Biochemist: This site on 3-hydroxyacyl-CoA dehydrogenase sets a largely greasy helix face beside a strand whose backbone offers hydrogen bonds, with charged residues at the rim. How does a nanobody satisfy all three kinds of chemistry?

The target is: MRQDRFAGLHFFNPVPMMKLVEVIKTPMTSQKTYESLIDFTKALGKHPVSCKDTPGFIVNRLLVPYLMEAVRLYERGDASMEDIDTSMKLGAGYPMGPFELLDYVGLDTVKFILDGWYETDAKNPLFQPVMSLKKLVAENKLGKKTGEGYYKYK

The starting nanobody is: EVQLVESGGGLVQAGGSLRLFCAASGFTHDLDTTSWLRQAPGKRREWVALIDSEGSTRYADSVKDRFTISRDNAKNTVSLQMNSLKPEDTAIYFCARYNFYDGGGGSLVLVYWGQGTQVTVSS

Structure prediction before any mutation:
């Protein structure tokens, strides 16, 4: 087994539409293997970024805790969901606010990721369970795909 | 043991054609993505063409409309037809094969490459 010839590629769904690919280097991944996968990713019309083999890589590792902090802000009663979404869009230039994005991605997908991290690092305050997410998933209100999540859709 | 062997290189005059072959042996999976790359002396390796597991092809702009990548599944070979060759096409040509499999939440990729075949285009 040639450990120096292995690396990970993390695509984002839907794969034909999403340009980003995370190229995941192991401690054994050779520079030649890494460069080959950078070239391969570009040949697919994708934009590669690199990271180490860590939970959530880059996007999920940053995005899931951010989404949960938005939900915690809402659950404390500090702001409405609508105002939180508006604030992130207008104040930080996000294409979607966090509640819009949660419903777009799917509450079940986000909860599955968070639960996995909680099981391996239960003391991390960023990974703590979130009550409204748990409730909505239990009620099969999974976001836009089910017609309702944090918001209601046609 | 898994091997990729390139062949078909040689000396050709500008405007001419060559066909390169990439033969694979020892693989247990059939249809993986294969790329051709090239490296001229003193230059960085550059991607040339690829054919994916479904047969879809992509080409670098510098070779588009001149080169054609194709696959023969029965012989487990991938070929690169190179037409209208230019002196700047002079390089060592390598094939690379990418085996994908799931590894618990993402695609793990094993990369294989051959030793290359020389293409020299004289003016």
């Amino acid at each position: 087994m040639r450990q120096d010839r292995f690396a990970g590629l993390h695509f984002f769904n839907p794969v034909p539409m999403m340009k980003l690919v995370e190229v995941i280097k192991t401690p054994m991944t050779s520079q030649k293997t890494y460069e080959s996968l950078i070239d391969f990713t570009k040949a697919l019309g994708k934009h590669p970024v690199s990271c180490k083999d860590t939970p959530g890589f880059i996007v999920n590792r940053l995005l899931v805790p951010y989404l949960m902090e938005a939900v915690r802000l809402y659950e404390r009663g500090d702001a409405s969901m609508e105002d939180i979404d508006t604030s992130m869009k207008l104040g930080a230039g996000y294409p979607m606010g966090p509640f819009e994005l949660l419903d777009y991605v799917g509450l079940d997908t986000v909860k599955f990721i968070l639960d996995g991290w909680y099981e391996t690092d239960a003391k991390n305050p960023l990974f703590q369970p979130v009550m409204s997410l748990k409730k909505l998933v239990a009620e099969n209100k999974l976001g836009k795909k089910t017609g309702e999540g944090y918001y209601k859709y046609k | 043991e898994v091997q990729l062997v390139e062949s078909g290189g040689g000396l050709v005059q500008a405007g001419g054609s060559l066909r390169l072959f990439c033969a694979a042996s020892g693989f247990t999976h059939d249809l993986d993505t294969t790329s051709w790359l090239r490296q001229a002396p003193g230059k960085r390796r550059e991607w040339v063409a690829l054919i994916d597991s479904e047969g879809s092809t992509r080409y670098a702009d510098s070779v588009k409309d001149r080169f054609t990548i194709s696959r023969d599944n029965a012989k487990n070979t991938v070929s690169l037809q190179m037409n209208s060759l230019k002196p700047e096409d002079t390089a060592i040509y390598f094939c690379a094969r990418y085996n994908f499999y799931d590894g618990g939440g993402g695609s793990l990729v094993l990369v294989y490459w051959g030793q290359g075949t020389q293409v020299t285009v004289s003016s």

Structural biologist: Every structure and binding outcome here comes from computation, not measurement. Numbering runs sequentially along each chain, without an antibody scheme. Initially, the binder's CDR3 loop pairs with the strand: Ser107, Val109 and Val111 make backbone hydrogen bonds to target Leu9, Ala7 and Arg5. Binder Thr33, Tyr98 and Phe100 gather around Phe40 on the target helix.

Biochemist: What does glutamate in place of Leu110, in CDR3, do?

Structural biologist: Computed binding goes up sharply, and this becomes the parent, the design that further changes build on. Leucine touches target Arg5 and Phe6; glutamate keeps only Phe6. However, binder Tyr112 now meets Arg5, and the Val111 backbone gains another hydrogen bond to it. Negative charge plausibly suits this arginine's neighborhood, although no salt bridge appears.

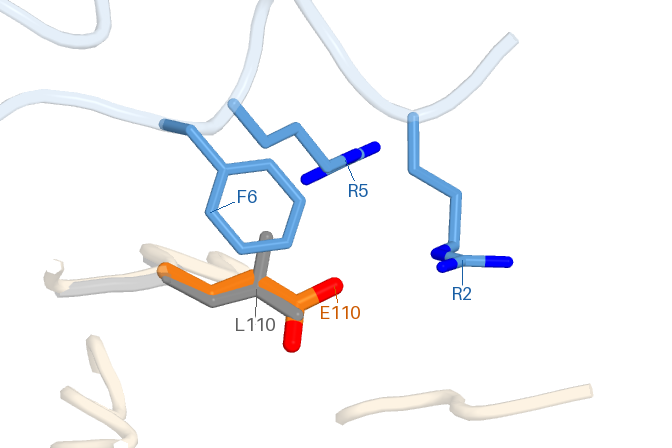
Glutamate in place of Leu110, with the old side chain gray, the new one orange, and target Arg2, Arg5 and Phe6 blue. The close-ups each come from a single predicted structure, whose polar contacts are dashed; the text follows the consensus of the predictions, so the two can differ.

Biochemist: And alanine in place of Leu108, with leucine in place of Val109?

Structural biologist: That is expected to be a much weaker binder. Position 108 still touches target Phe6, while 109 keeps its backbone bond and adds target Gly8 to Leu9 and Leu37. These contacts don't readily explain the drop.

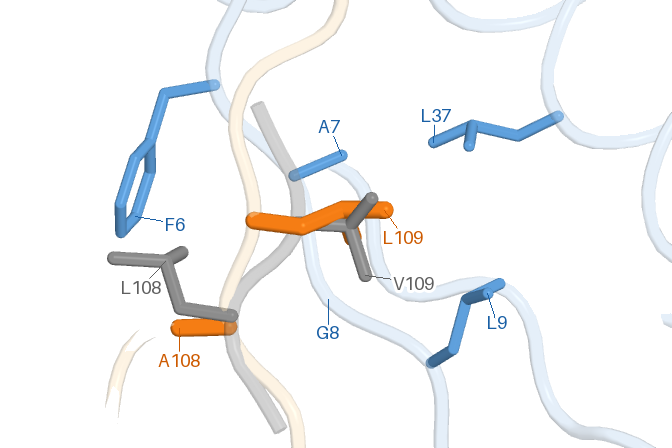
Alanine in place of Leu108 and leucine in place of Val109, with target Phe6, Leu9 and Leu37.

Biochemist: How about histidine in place of Arg58, in CDR2, and methionine in place of Tyr98, in CDR3?

Structural biologist: Computed binding goes down. Histidine stays against target Leu44 but loses arginine's hydrogen bond to the Ala43 backbone. Methionine retains target Leu37 and Phe40 and adds Ser36. Either the lost bond or the missing tyrosine ring could be responsible.

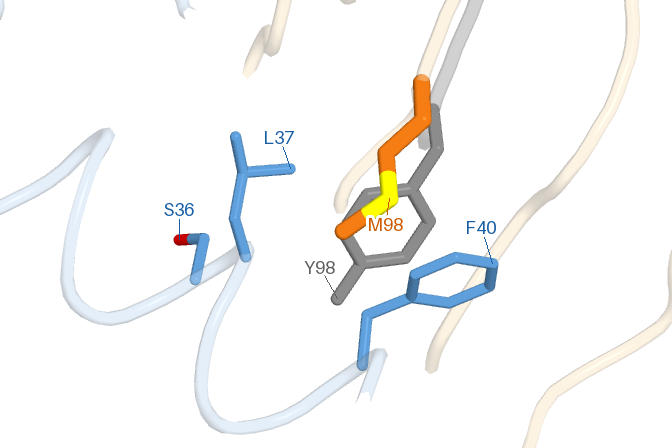
Methionine in place of Tyr98, with target Ser36, Leu37 and Phe40.

Biochemist: What of arginine in place of Ser35, in CDR1, plus phenylalanine in place of Leu108?

Structural biologist: Computed binding falls steeply. In the parent, serine grazes target Phe40 and leucine rests on Phe6. The variant cannot be placed reliably, so its contacts are unknown.

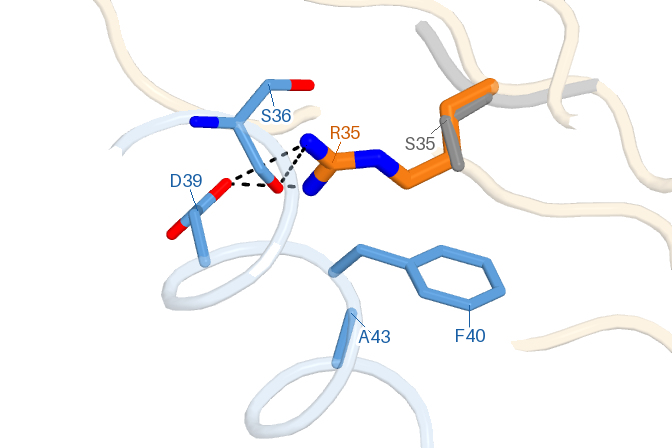
Arginine in place of Ser35, with target Asp39 and Phe40.

Biochemist: Suppose tryptophan goes in place of both Tyr98 and Gly105, in CDR3?

Structural biologist: A far weaker binder is expected, with no dependable binding geometry. Tyr98 normally lies against target Leu37 and Phe40, and Gly105 only skims target Phe11. The larger rings may be hard to accommodate.

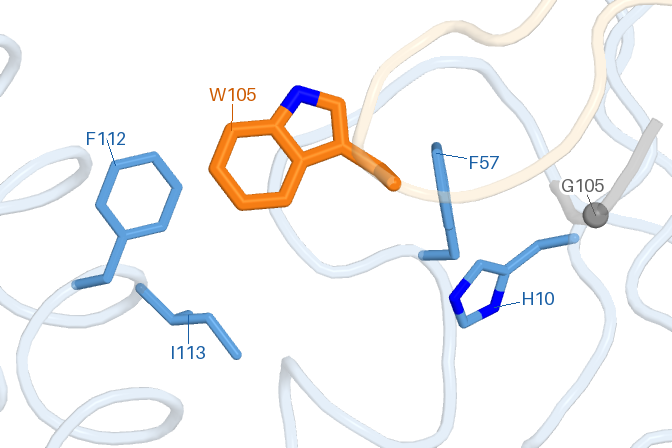
Tryptophan in place of Gly105, laid onto the parent's pose, with target His10, Phe57, Phe112 and Ile113.

Biochemist: And tryptophan in place of both Tyr98 and Tyr101?

Structural biologist: Computed binding again drops greatly, leaving the complex uncertain. The parent's Tyr101 touches target Phe6. Tryptophan at 98 is common to both rounds, which makes it suspect without isolating it.

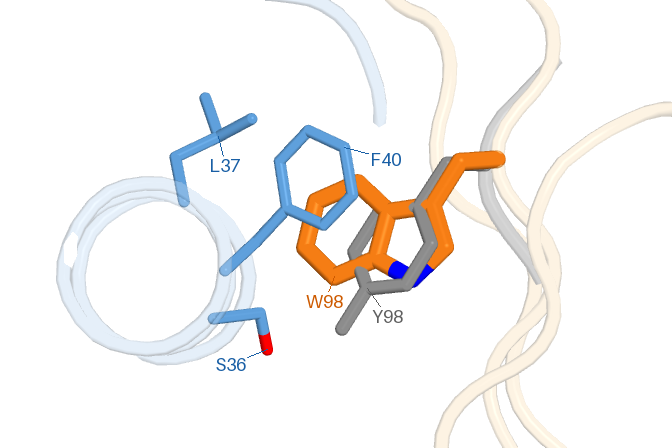
Tryptophan in place of Tyr98, with target Ser36, Leu37 and Phe40.

Biochemist: What about tyrosine in place of Arg58 and asparagine in place of Tyr98?

Structural biologist: This is expected to be a much weaker binder, and no trustworthy arrangement emerges. It gives up both the arginine that bonds to target Ala43 and a ring covering Phe40, possibly loosening the hold on the helix.

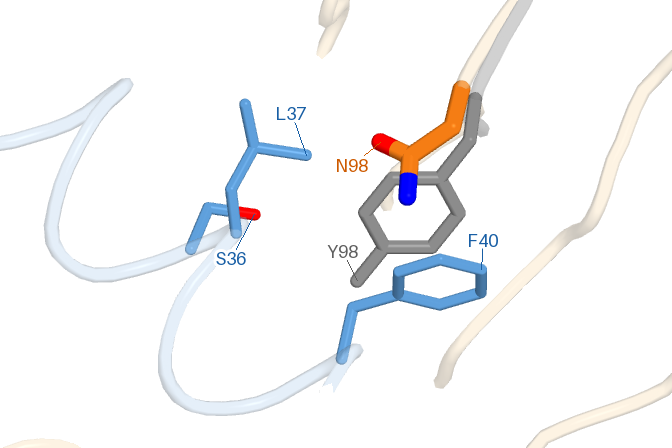
Asparagine in place of Tyr98, with target Ser36, Leu37 and Phe40.

Biochemist: Next, tyrosine in place of Gly105, with leucine in place of Glu110?

Structural biologist: Computed binding goes down a long way. Tyr105 gains a backbone hydrogen bond to target His10, and Leu110 touches target Arg5 again, but binder Tyr112's contact and Val111's extra bond with that arginine vanish. This mirrors the first round, implicating the loss of glutamate.

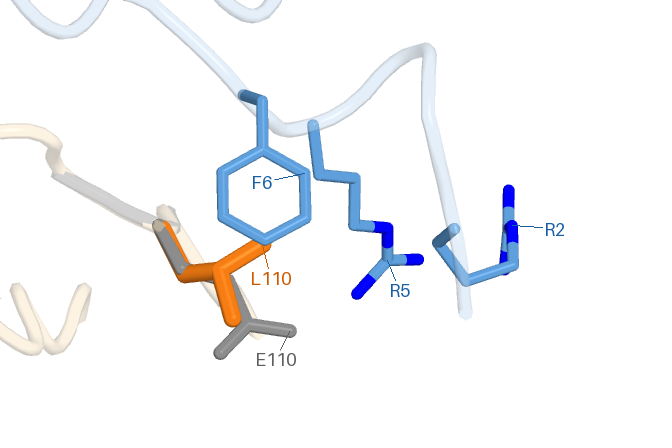
Leucine in place of Glu110, with target Arg2, Arg5 and Phe6.

Biochemist: What does arginine in place of Ser35 do alone?

Structural biologist: It is expected to make a weaker binder. Where serine hardly reaches the helix, arginine contacts target Phe40 and forms a salt bridge with Asp39, while binder Leu37 loses its contact with that aspartate. Perhaps the bridge doesn't repay the cost of fitting a long, charged side chain here.

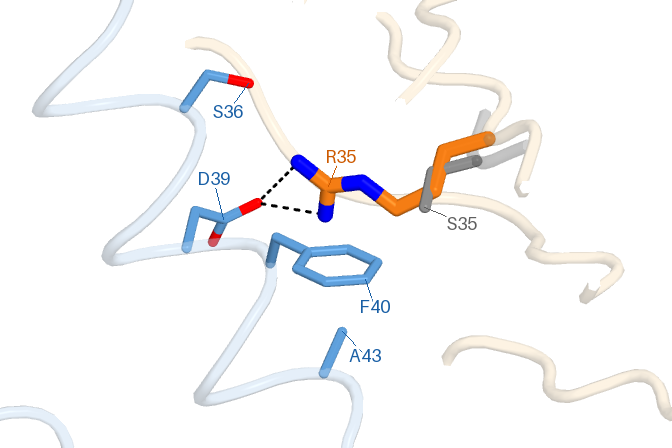
Arginine in place of Ser35, with target Ser36, Asp39, Phe40 and Ala43.

Biochemist: And in CDR3, asparagine in place of Phe100 with histidine in place of Tyr112?

Structural biologist: Computed binding goes down. Phenylalanine sits against target Leu9 and Phe40, whereas asparagine finds no lasting partner. Histidine trades packing against target Arg5 for a hydrogen bond. Lost hydrophobic cover is a likely cost.

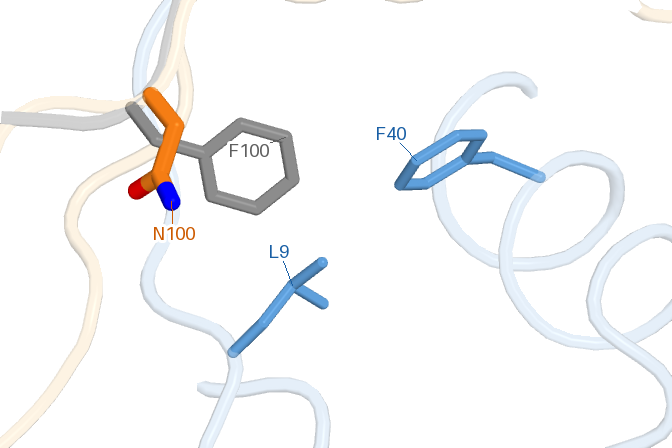
Asparagine in place of Phe100, with target Leu9 and Phe40.

Biochemist: How do tyrosine in place of Arg58 and arginine in place of Glu110 fare?

Structural biologist: Computed binding drops sharply, and the binder's placement is unresolved. Positive charge near target Arg5 may be repelled, but the arginine that bonds to target Ala43 is also gone.

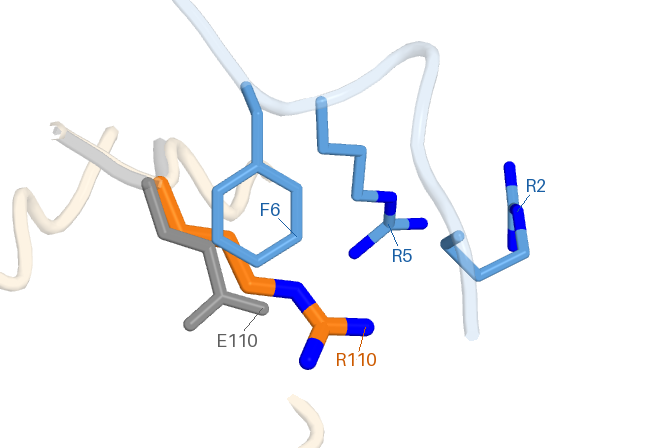
Arginine in place of Glu110, with target Arg2, Arg5 and Phe6.

Biochemist: What about leucine in place of the binder's Thr33, in CDR1, and tyrosine in place of Val109?

Structural biologist: The expectation is a far weaker binder, without a credible docked structure. In the parent, threonine meets target Phe40 and valine nestles against target Leu9 and Leu37. Either position may lack room for more bulk.

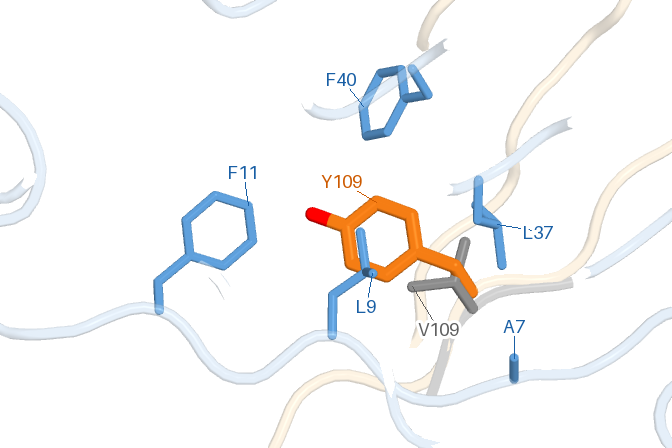
Tyrosine in place of Val109, with target Ala7, Leu9, Leu37 and Phe40.

Biochemist: And arginine in place of Phe100, with tyrosine in place of Ser107?

Structural biologist: Computed binding declines. Tyr107 keeps the backbone bond to target Leu9 and adds contact with Phe11, but Arg100 holds neither of phenylalanine's partners, target Leu9 and Phe40. That again suggests the ring at 100 matters.

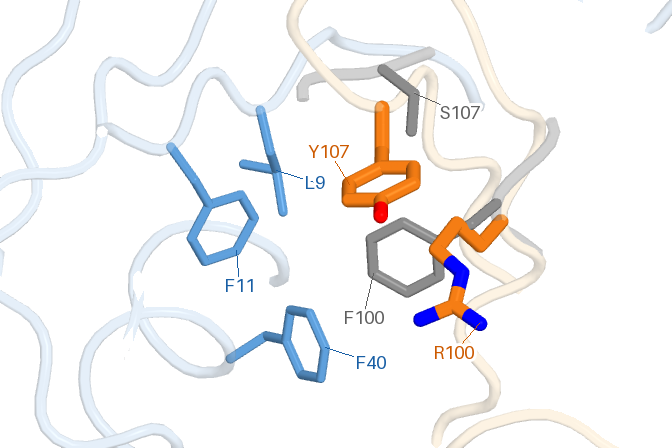
Arginine in place of Phe100 and tyrosine in place of Ser107, with target Leu9, Phe11 and Phe40.

Biochemist: What happens with leucine in place of Gly105?

Structural biologist: Computed binding is essentially unchanged, so the parent stays. Glycine only brushes target Phe11; leucine pairs with its backbone and touches Phe11, Phe12 and Asn13. Added contacts need not improve a prediction.

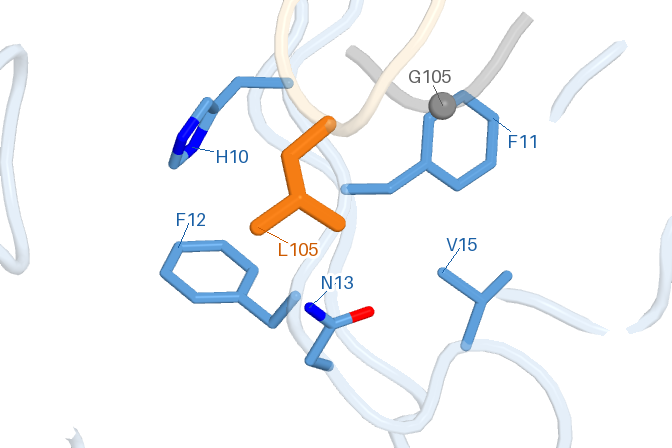
Leucine in place of Gly105, with target Phe11, Phe12 and Asn13.

Biochemist: How about methionine in place of Leu50, in CDR2, with tyrosine in place of Ser107?

Structural biologist: This is expected to be a stronger binder, and both changes join Glu110 in the parent. Leucine reaches only target Leu44, while flexible, nonpolar methionine spans Phe40, Ala43 and Leu44. Tyr107 again adds target Phe11. Binder Arg58 gains a hydrogen bond to the target's Leu44 backbone, and Gly105 a backbone bond to target His10. Broader hydrophobic cover may explain the gain, though neither change is isolated.

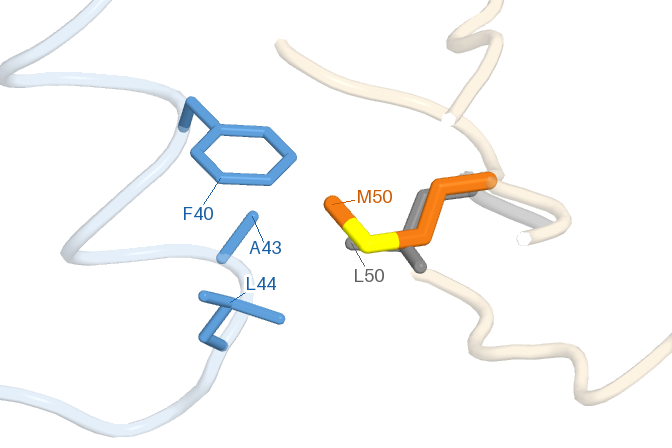
Methionine in place of Leu50, with target Phe40, Ala43 and Leu44.

Biochemist: Then valine in place of Phe100 and glutamate in place of Tyr112?

Structural biologist: Computed binding goes down from the new parent. Valine loses target Phe40, so a small greasy side chain seems insufficient. Glutamate, despite its complementary charge, scarcely reaches target Arg5, where tyrosine rests in the parent.

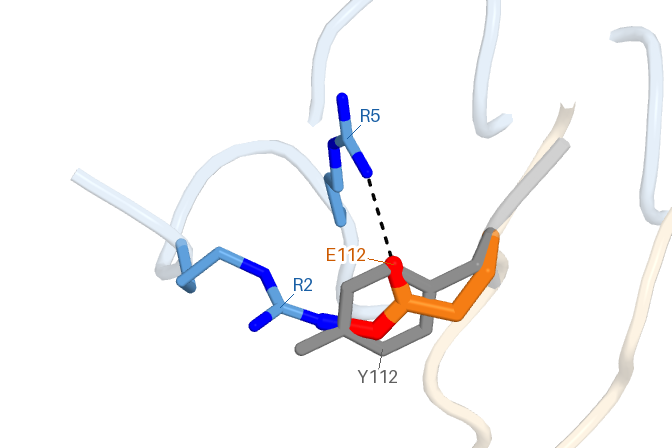
Glutamate in place of Tyr112, with target Arg2 and Arg5.

Biochemist: What of tyrosine in place of Val109 with leucine in place of Glu110?

Structural biologist: A much weaker binder is expected, with no reliable fit. Tyrosine may crowd target Leu9 and Leu37, which valine touches, and leucine undoes the favorable change at 110.

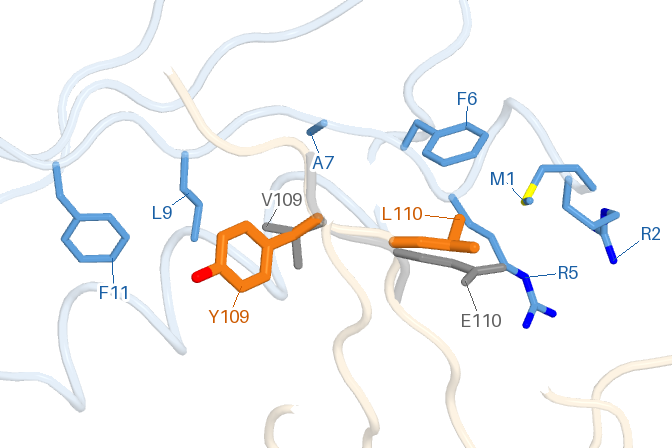
Tyrosine in place of Val109 and leucine in place of Glu110, with target Arg5, Phe6, Ala7 and Leu9.

Biochemist: And in CDR3, tyrosine in place of Gly106 with asparagine in place of Tyr112?

Structural biologist: Computed binding goes up, and both changes are kept. Glycine merely grazes target Leu9 and His10, while tyrosine lies against Gly8, His10 and Phe57. Asn112 replaces packing on target Arg5 with a hydrogen bond. These gains apparently outweigh losing binder Gly105's bond to His10 and Val111's extra bond to Arg5, but the credit cannot be divided.

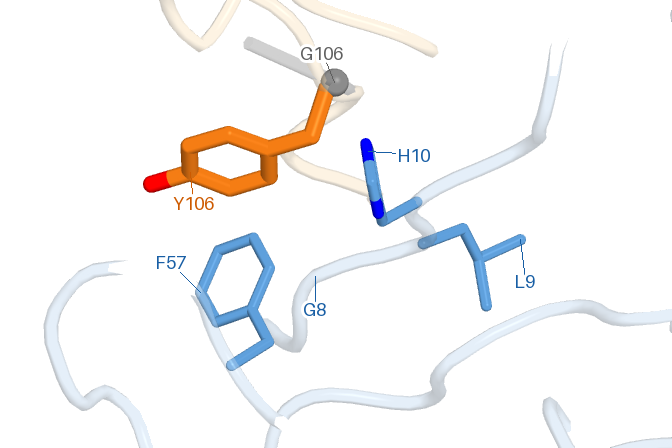
Tyrosine in place of Gly106, with target Gly8, Leu9, His10 and Phe57.

Biochemist: Which design comes out best overall?

Structural biologist: The one carrying Met50, Tyr106, Tyr107, Glu110 and Asn112. Its interface is confidently predicted, and it is expected to be a much stronger binder than the start.

Its sequence is: EVQLVESGGGLVQAGGSLRLFCAASGFTHDLDTTSWLRQAPGKRREWVAMIDSEGSTRYADSVKDRFTISRDNAKNTVSLQMNSLKPEDTAIYFCARYNFYDGGGYYLVEVNWGQGTQVTVSS

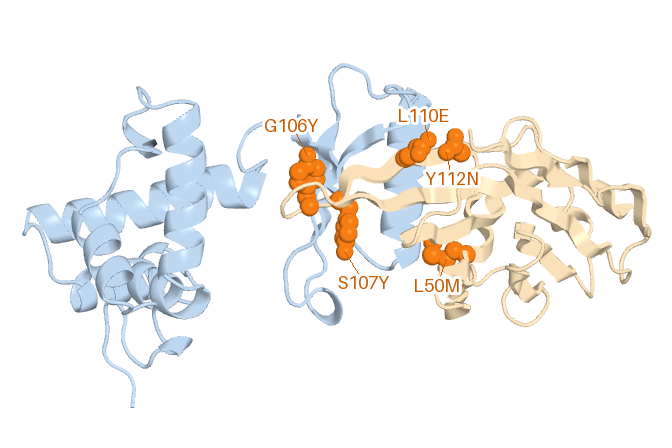
The whole final complex, with the target pale blue, the binder pale orange, and side chains that differ from the start as orange spheres.

Biochemist: So what does this target want from a binder?

Structural biologist: The predictions favor a CDR3 that pairs with the target strand through binder positions 107, 109 and 111, with compact valine at 109. Glutamate at 110, near target Arg5, has the clearest support. Against the helix, they favor binder Tyr98 and Phe100 around target Phe40, and Arg58 bonding to the backbone. Flexible methionine at 50 with aromatic tyrosine at 107, and tyrosine at 106 with polar asparagine at 112, are supported only as pairs.

They disfavor arginine at 35 and leucine at 110. On the evidence of combined changes, they also discourage arginine at 110, enlarging Val109, and replacing Arg58, Tyr98, Phe100 or Leu108.